Our target is a transporter-associated domain-containing protein from Enterobacterales, and the chain we have may be just one domain of it.

Here is the target sequence: MLEAIAGEFPDEDETPDIIADGDGWLVKGGADLHSLEQALDCQELVSPTADYASLAGMLLSHSGHMPTAGDVVELHNLRFEIIEVSDYRIELVRITKLSDELEV

And here is the starting binder, a nanobody: EVQLVESGGGLVKPGGSLRLSCAASGFDVGDSAMFWFRQAPGKEREFVSAITRNGNEFYADSVKGRFTISRDNAKNSLYLQMNSLRAEDTAVYYCVTLMREDDNAHFYWGQGTLVTVSS

Backbone model:
Amino acid sequence: MLEAIAGEFPDEDETPDIIADGDGWLVKGGADLHSLEQALDCQELVSPTADYASLAGMLLSHSGHMPTAGDVVELHNLRFEIIEVSDYRIELVRITKLSDELEV
Amino acid sequence: EVQLVESGGGLVKPGGSLRLSCAASGFDVGDSAMFWFRQAPGKEREFVSAITRNGNEFYADSVKGRFTISRDNAKNSLYLQMNSLRAEDTAVYYCVTLMREDDNAHFYWGQGTLVTVSS
């Protein structure tokens, strides 16, 4: 099904920045916030006044410090769980929506 | 060159157990985040579990309490112990690592091993 889309995807050479995770998403830190909004169907991540355009930039701007693996950041009604951090970069984050389970 | 070779898949009844193995070469499994992903027929690939360089473990909600990720740095291998298997666990399971090359991080994927859970 997805293989009908040109260029797609189960190519060994290119890994998408955003990978669906059944109940959430795995997202590279360098992922573009516009693309992330499209994937998550939300509109809170992009800010015209912000000095960041990537997920990592947003999380660093929010936290003020480089996080460690296992840290959780909650903002914009999303839960960001830090999976991998290199020397100076957030590499991979797992994202879930906060309100979908709790609303009655 | 980075290579990941999965094994241990097979046919198992619901409630059963399997242990998947992934032999890695071209890098040390202790120096990279390691992952298991899976892809059921007709569905997108999804995250199953991860173990970071520091040993932190992560699990998808659908497998928490049933699956356990581990690695053996001396054998340069990654494992997934799968217990209490269900029909929805049927998928090709992939061993994966994330490695940074210059300005970009790339996932490297194994060829996968098939797990079928069926009565």
């Amino acid at each position: 099904m997805l293989e009908a889309i040109a260029g797609e995807f189960p190519d060994e050479d290119e890994t998408p920045d955003i990978i669906a995770d059944g109940d959430g998403w795995l997202v590279k830190g360098g992922a573009d916030l516009h693309s992330l909004e499209q994937a998550l169907d939300c509109q809170e991540l992009v800010s015209p006044t912000a000095d960041y355009a990537s997920l990592a930039g947003m999380l660093l701007s929010h936290s003020g410090h480089m996080p460690t693996a296992g840290d959780v950041v909650e903002l914009h009604n999303l839960r960001f769980e830090i999976i991998e951090v290199s020397d100076y970069r957030i590499e991979l984050v797992r994202i879930t929506k906060l309100s979908d389970e709790l609303e009655v | 060159e980075v290579q990941l070779v999965e094994s241990g898949g097979g046919l198992v009844k619901p409630g059963g157990s399997l242990r998947l193995s992934c032999a890695a070469s071209g890098f040390d499994v202790g120096d990279s985040a390691m992952f298991w992903f899976r892809q059921a027929p007709g569905k997108e690939r999804e995250f199953v579990s991860a173990i970071t360089r520091n040993g932190n473990e992560f699990y998808a909600d659908s497998v928490k309490g049933r699956f356990t990720i581990s690695r053996d740095n001396a054998k340069n291998s990654l494992y997934l112990q799968m217990n209490s298997l269900r029909a929805e666990d049927t998928a090709v399971y992939y061993c994966v690592t994330l490695m940074r090359e210059d300005d970009n991080a790339h996932f490297y994927w194994g060829q996968g091993t098939l797990v079928t859970v069926s009565s």

We number each chain sequentially, without an antibody scheme. The target's site lies largely on strands, where hydrophobic I19, L26, I83 and L92 sit among charged residues such as K28, E81, E84, R89, E91 and R94. Loops add T15, D21, A69 and G70, among others.

However plausible they look, the structures and binding effects are all computed, not measured. Each design mutates the best sequence so far, which we call the parent sequence.

## Design 1: N54S+F58H

The N54S+F58H variant's affinity is estimated to be lower than that of the parent sequence. Both mutations are in CDR2. The binder's N54 has no stable partner, but its F58 rests against the target's G70, E81 and I83. A smaller, more polar histidine may cover that patch poorly, though the variant cannot be placed reliably enough to check.

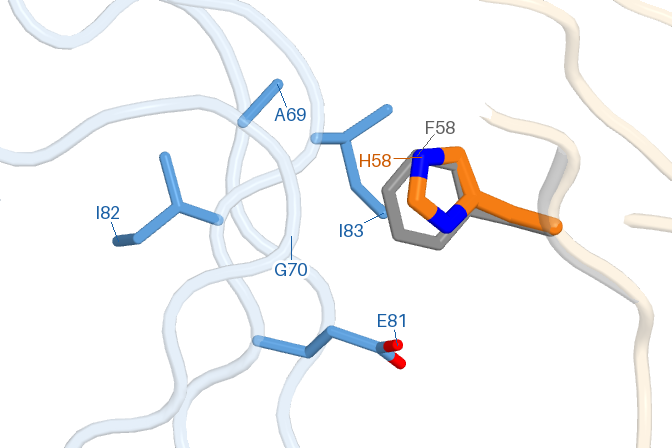
F58H is overlaid on the parent's pose near target G70, E81 and I83, with the old side chain gray, the new one orange and target residues blue. These views use one predicted model apiece and draw its polar contacts as dashes; the text follows the consensus of the predictions, so the two can differ.

## Design 2: F58L+L98K

We examine binding for F58L+L98K, and the predicted result is a loss relative to the parent sequence. Position 58 gives up its ring, while in CDR3 a lysine replaces the leucine that touches target L92. Burying a charge there would plausibly be costly, but without a dependable structure we cannot separate the effects.

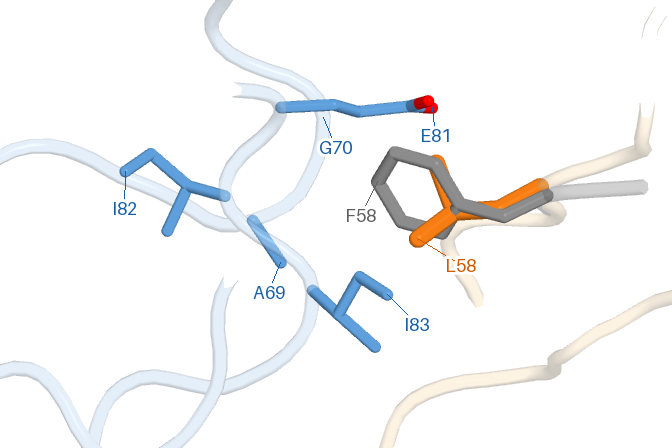
F58L is shown beside target G70, E81 and I83.

## Design 3: F35S+R100M

Were the binder to take on F35S+R100M, we would expect a loss of binding. In the parent, F35 of CDR1 meets target L92, and R100 of CDR3 forms a salt bridge with target E91, despite lying against the positively charged R89. The new contacts are uncertain, but serine offers little hydrophobic surface, and methionine cannot keep the bridge.

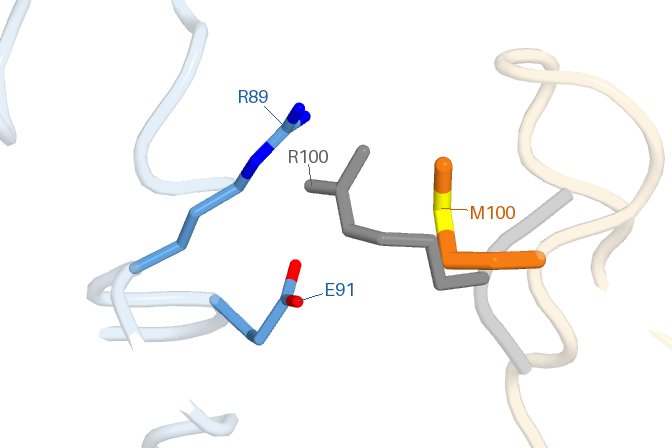
R100M is superimposed on the parent's pose, with target R89 and E91.

## Design 4: Y59G+R100D

If the binder undergoes Y59G+R100D, its complex is predicted to form less readily. No clear binding arrangement emerges, so we reason from chemistry. Aspartate might suit target R89, but it would face a like charge at E91. Meanwhile Y59, in CDR2, only grazes target R94, though glycine could loosen the binder's backbone.

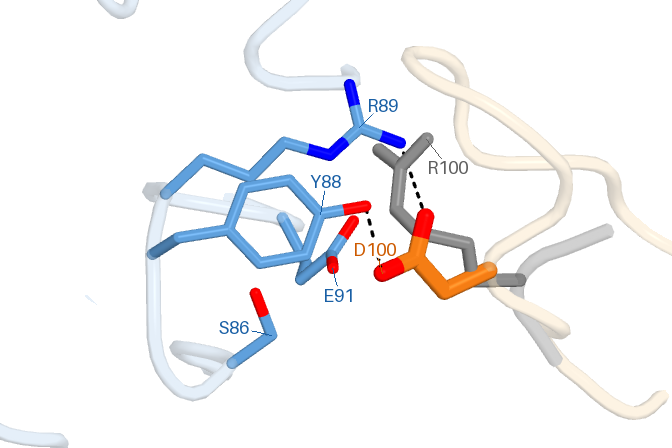
R100D appears among target S86, Y88, R89 and E91.

## Design 5: A33K+R100N

The affinity of A33K+R100N is estimated to fall below that of the parent sequence. The small A33, in CDR1, sits against target E84. Lysine offers a complementary charge but may not fit, and neutral asparagine at 100 forfeits the salt bridge to target E91. These remain inferences, since the variant's position is unresolved.

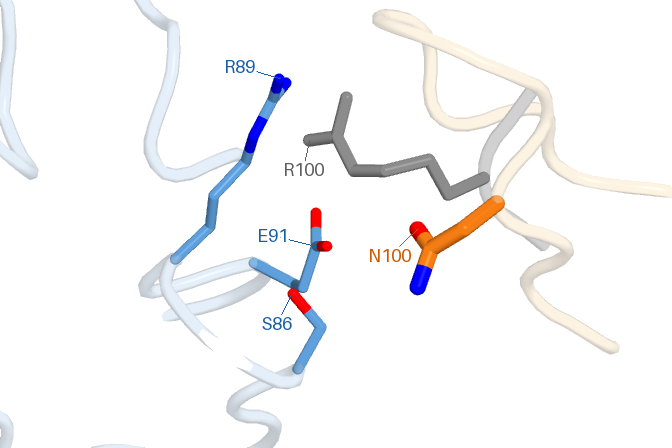
R100N is laid onto the parent's pose beside target S86, R89 and E91.

## Design 6: R53W+N56Y

For R53W+N56Y, the computed result is a loss of binding relative to the parent sequence. In the parent's CDR2, R53 pairs with target E84 and hydrogen-bonds to the V85 backbone, while N56 bonds to the backbone of target A69. Large aromatics may crowd this region as well as removing the charge pair, although we have no trustworthy view of them bound.

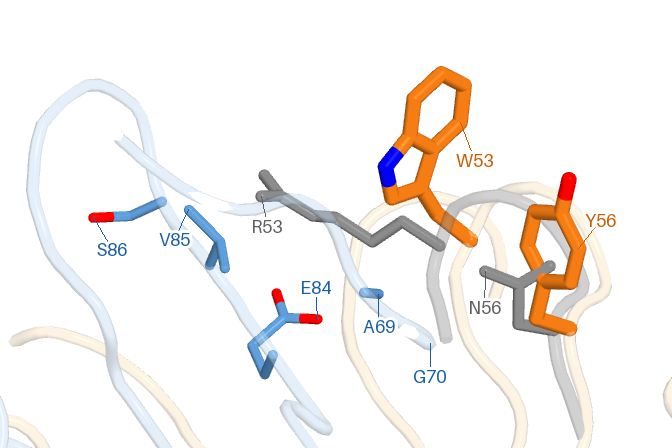
R53W+N56Y is overlaid on the parent's pose near target A69, G70, E84 and V85.

## Design 7: S32N+N56V

Were the binder to take on S32N+N56V, the predicted result would be a large improvement in binding. In CDR1, S32 has no lasting contact, and N32 merely brushes target E84. At 56, valine trades the hydrogen bond to target A69 for packing against G70, and the binder's N54 takes over bonding to the A69 backbone.

Elsewhere, binder F35 reaches target I83, and binder D61 makes a backbone hydrogen bond to target D23. Perhaps a compact side chain at 56 lets the whole face settle, though neither mutation is tested alone. We carry both forward as the new parent sequence.

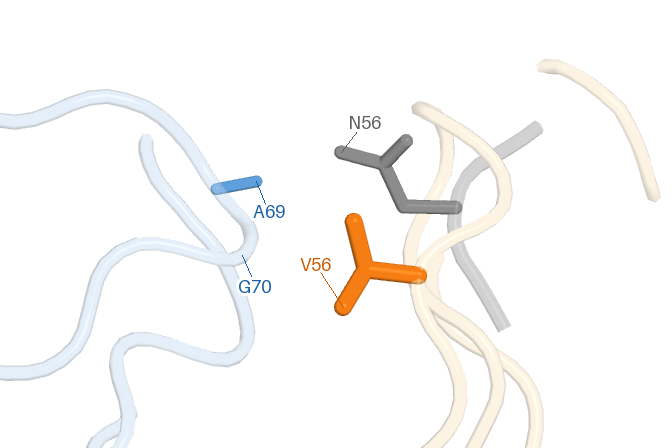
N56V is shown next to target A69 and G70.

## Design 8: N32D+F35Y

If the binder undergoes N32D+F35Y, its complex is expected to form far less readily. Aspartate would bring a negative charge near target E84. Tyrosine would add a hydroxyl where F35 meets target I83 and L92, whose side chains cannot hydrogen-bond. Either could hurt, and the modelled complex is too uncertain to say which.

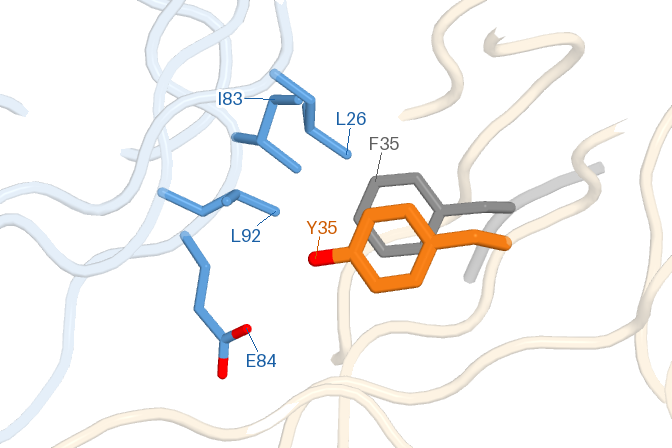
F35Y appears with target L26, I83, E84 and L92.

## Design 9: F35W+H106N

The F35W+H106N variant's affinity is estimated to be far lower than that of the parent sequence. Tryptophan may be too bulky for the space beside target I83 and L92. In CDR3, we also replace a histidine that hydrogen-bonds to the backbone of target E12. Neither new side chain can be located with assurance.

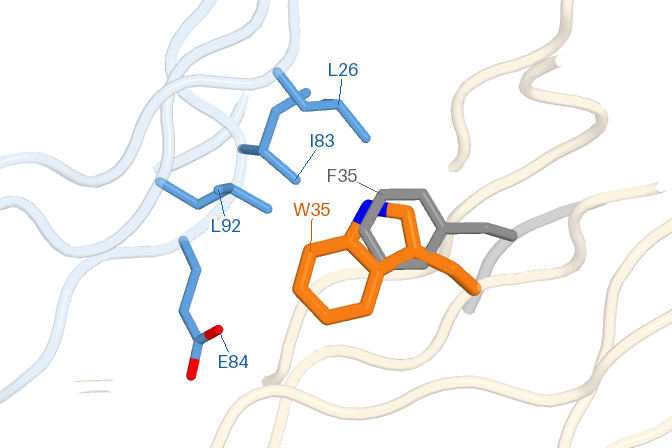
F35W is drawn against target L26, I83, E84 and L92.

## Design 10: F35W+L98N

We examine binding for F35W+L98N, and the prediction is a large loss. In the parent, binder L98 contacts target E84 and L92, sharing the latter with binder F35. Enlarging one partner and making the other polar could disrupt this hydrophobic cluster. Tryptophan is again suspect, but again it has company, and the bound geometry is unclear.

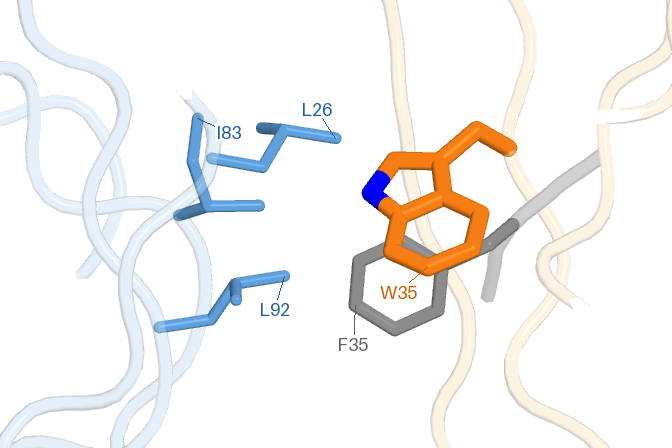
F35W is seen with target L26, I83 and L92.

## Design 11: T52A+Y59Q

Were the binder to take on T52A+Y59Q, we would expect an improvement in binding. Within CDR2, T52 presses on target A69 and I83, whereas alanine only skims them and E84. Q59 makes a backbone hydrogen bond to target R94, which tyrosine scarcely reaches.

The binder's framework F47 gains a backbone bond to target D21, and its R53 gains packing on E84 and a bond to the V85 backbone. In exchange, binder V56 leaves target G70, and binder D61 loses its bond to D23. The benefit may come from this reseating more than from either side chain directly. Both mutations join the parent sequence.

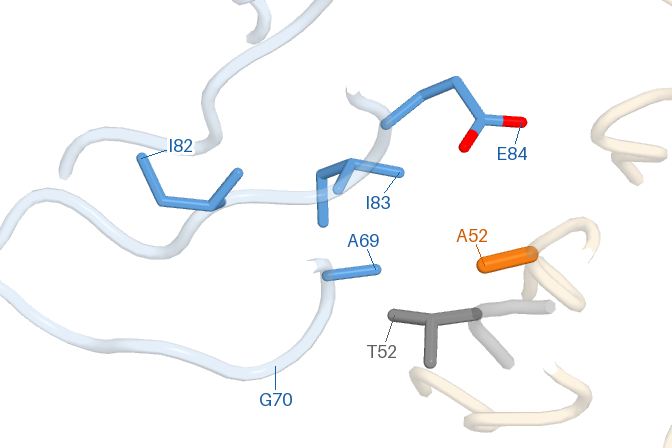
T52A is shown near target A69, I83 and E84.

## Design 12: A50L+F107L

If the binder undergoes A50L+F107L, its complex is predicted to form much less readily. A50, in CDR2, lightly touches target I83, while F107, in CDR3, spreads across target T15, I19, K28 and L92. Leucine might overfill the first space or underfill the second, but we lack a credible structure to tell us.

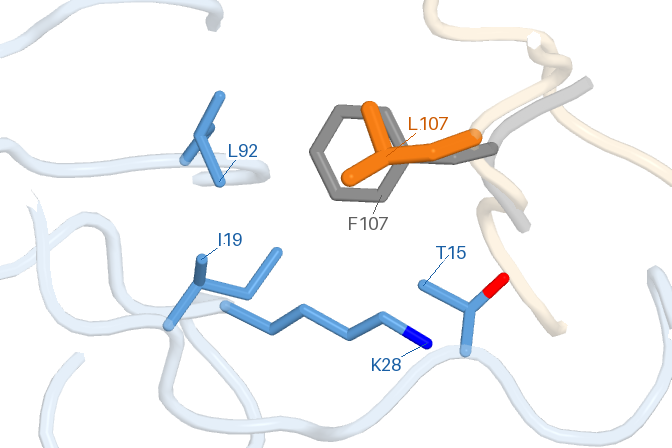
F107L appears among target T15, I19, K28 and L92.

## Design 13: F58H+Q59Y

The affinity of F58H+Q59Y is estimated to be lower than that of the parent sequence. Histidine hydrogen-bonds to target E81 and still meets I83, but gives up phenylalanine's contacts with A69, G70 and I82. Restoring tyrosine at 59 loses the bond to target R94.

Binder F35, L98 and F107 also slip off target I83, L92 and I19, respectively, although framework F37 picks up I19. The new polar contact apparently does not repay these losses.

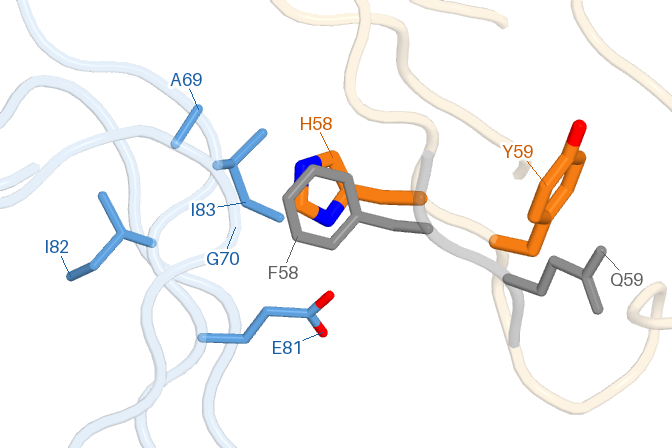
F58H+Q59Y is shown with target A69, G70, E81, I82 and I83.

## Design 14: F35A+A105F

For F35A+A105F, the computed result is a large loss of binding. In CDR3, F105 keeps alanine's backbone bond to target K28 and adds contact with E84 and E91. But alanine at 35 no longer holds target I83 or L92, and binder F47 loses its backbone bond to target D21. A gap at the hydrophobic centre probably outweighs the added packing.

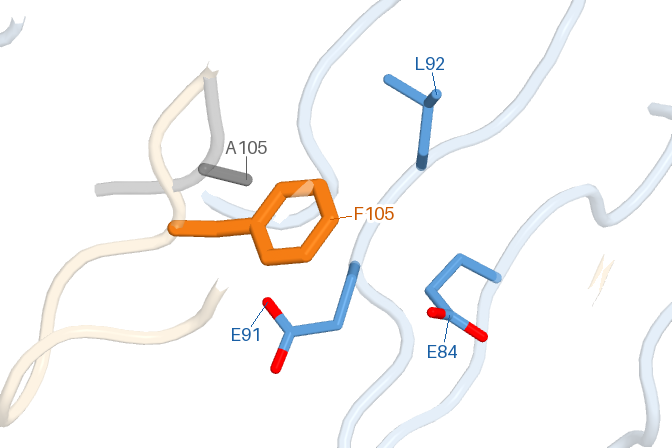
A105F is drawn beside target E84, E91 and L92.

## Design 15: R100W+H106R

Were the binder to take on R100W+H106R, the modelled result would be weaker binding. Tryptophan lies along target E84, S86 and E91, removing the repulsion with R89 but also the E91 salt bridge. Position 106 goes from a faint touch on target K28 to a salt bridge with E12, and binder D103 gains a backbone bond to target R89.

However, binder A33, F58 and F107 lose contacts with target E84, A69 and I19, respectively. So a new salt bridge need not mean a net gain.

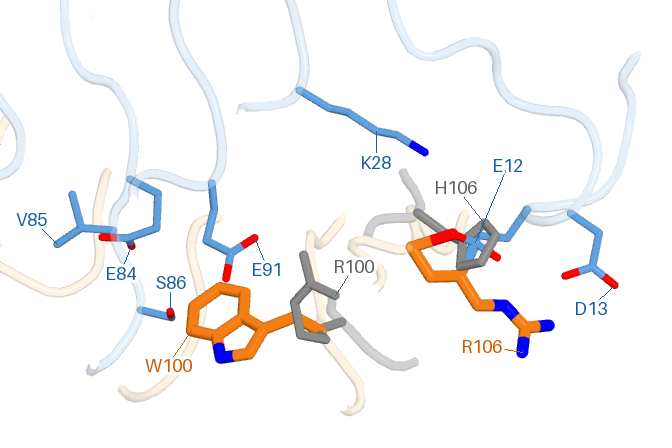
R100W+H106R appears with target E12, K28, E84, S86 and E91.

## Design 16: A105L+H106D

If the binder undergoes A105L+H106D, its complex is expected to form more readily. Leucine preserves the backbone bond to target K28 and adds packing against K28 and E91. Where histidine hardly meets K28, aspartate nestles against target T15, hydrogen-bonding to both its backbone and side chain.

The binder shifts, so that its L98 meets target E84 and its F107 backbone bonds to T15. Its A33 and F47 lose backbone bonds to target E84 and D21, and its F58 leaves A69. Firmer CDR3 anchoring plausibly compensates, and both mutations enter the parent sequence.

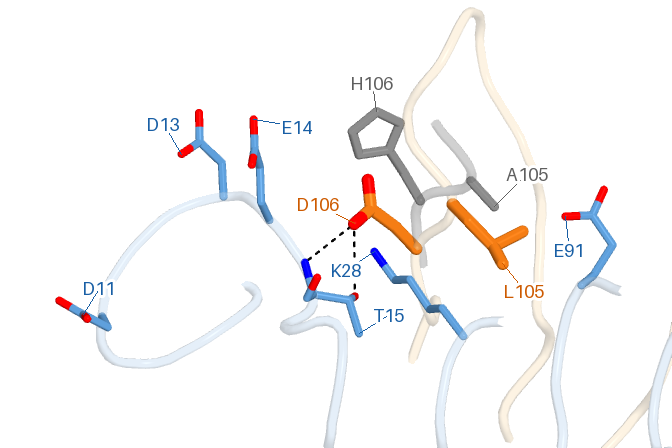
A105L+H106D is shown near target T15, K28 and E91.

## Design 17: D106H+F107L

The D106H+F107L variant's affinity is estimated to be close to that of the parent sequence. The binder shifts again. Histidine exchanges the bonds to target T15 for contact with E12. Leucine still touches T15, but loses the backbone bond there and the packing on target I19 and L92. The contacts do not explain why this costs so little, and we keep the parent sequence.

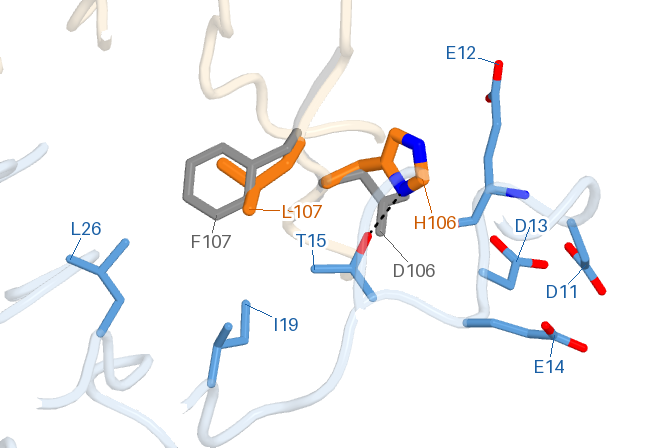
D106H+F107L is drawn with target E12, T15 and I19.

## What the target asks of a binder

The best sequence overall is design 16, carrying S32N+T52A+N56V+Y59Q+A105L+H106D. It is predicted to bind far better than the start, with moderate confidence in the modelled interface.

Here is its sequence: EVQLVESGGGLVKPGGSLRLSCAASGFDVGDNAMFWFRQAPGKEREFVSAIARNGVEFQADSVKGRFTISRDNAKNSLYLQMNSLRAEDTAVYYCVTLMREDDNLDFYWGQGTLVTVSS

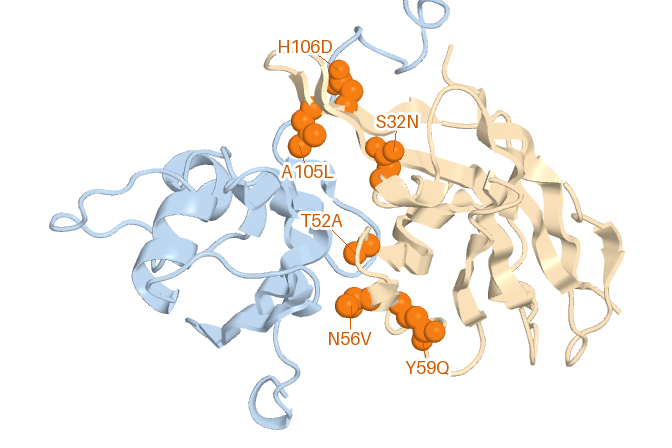
The whole complex shows the target in pale blue, the binder in pale orange and the side chains changed from the start as orange spheres.

So what do we take away? Mutations always come in pairs here, so lessons about single positions are provisional. The predictions favor a hydrophobic centre: binder F35 against target I83 and L92, L98 against L92, and F58 across G70, E81, I82 and I83. The framework supports it, with F37 and F47 on target L26 and W109 on target F9.

Around that centre, they favor keeping binder R53 by target E84 and binder R100 paired with target E91. In CDR2 they favor compact residues, V56 arriving with N32 in CDR1, and A52 with Q59. In CDR3 they favor leucine at 105 against target K28 and E91, together with a hydrogen-bond acceptor at 106 facing T15. Binder F107 covers target T15, I19 and L92, although it and D106 can be replaced together with little predicted change.

Finally, the predictions argue against resizing position 35, adding polarity at 35, 58 or 98, removing the ring at 58, and giving up the arginines at 53 and 100.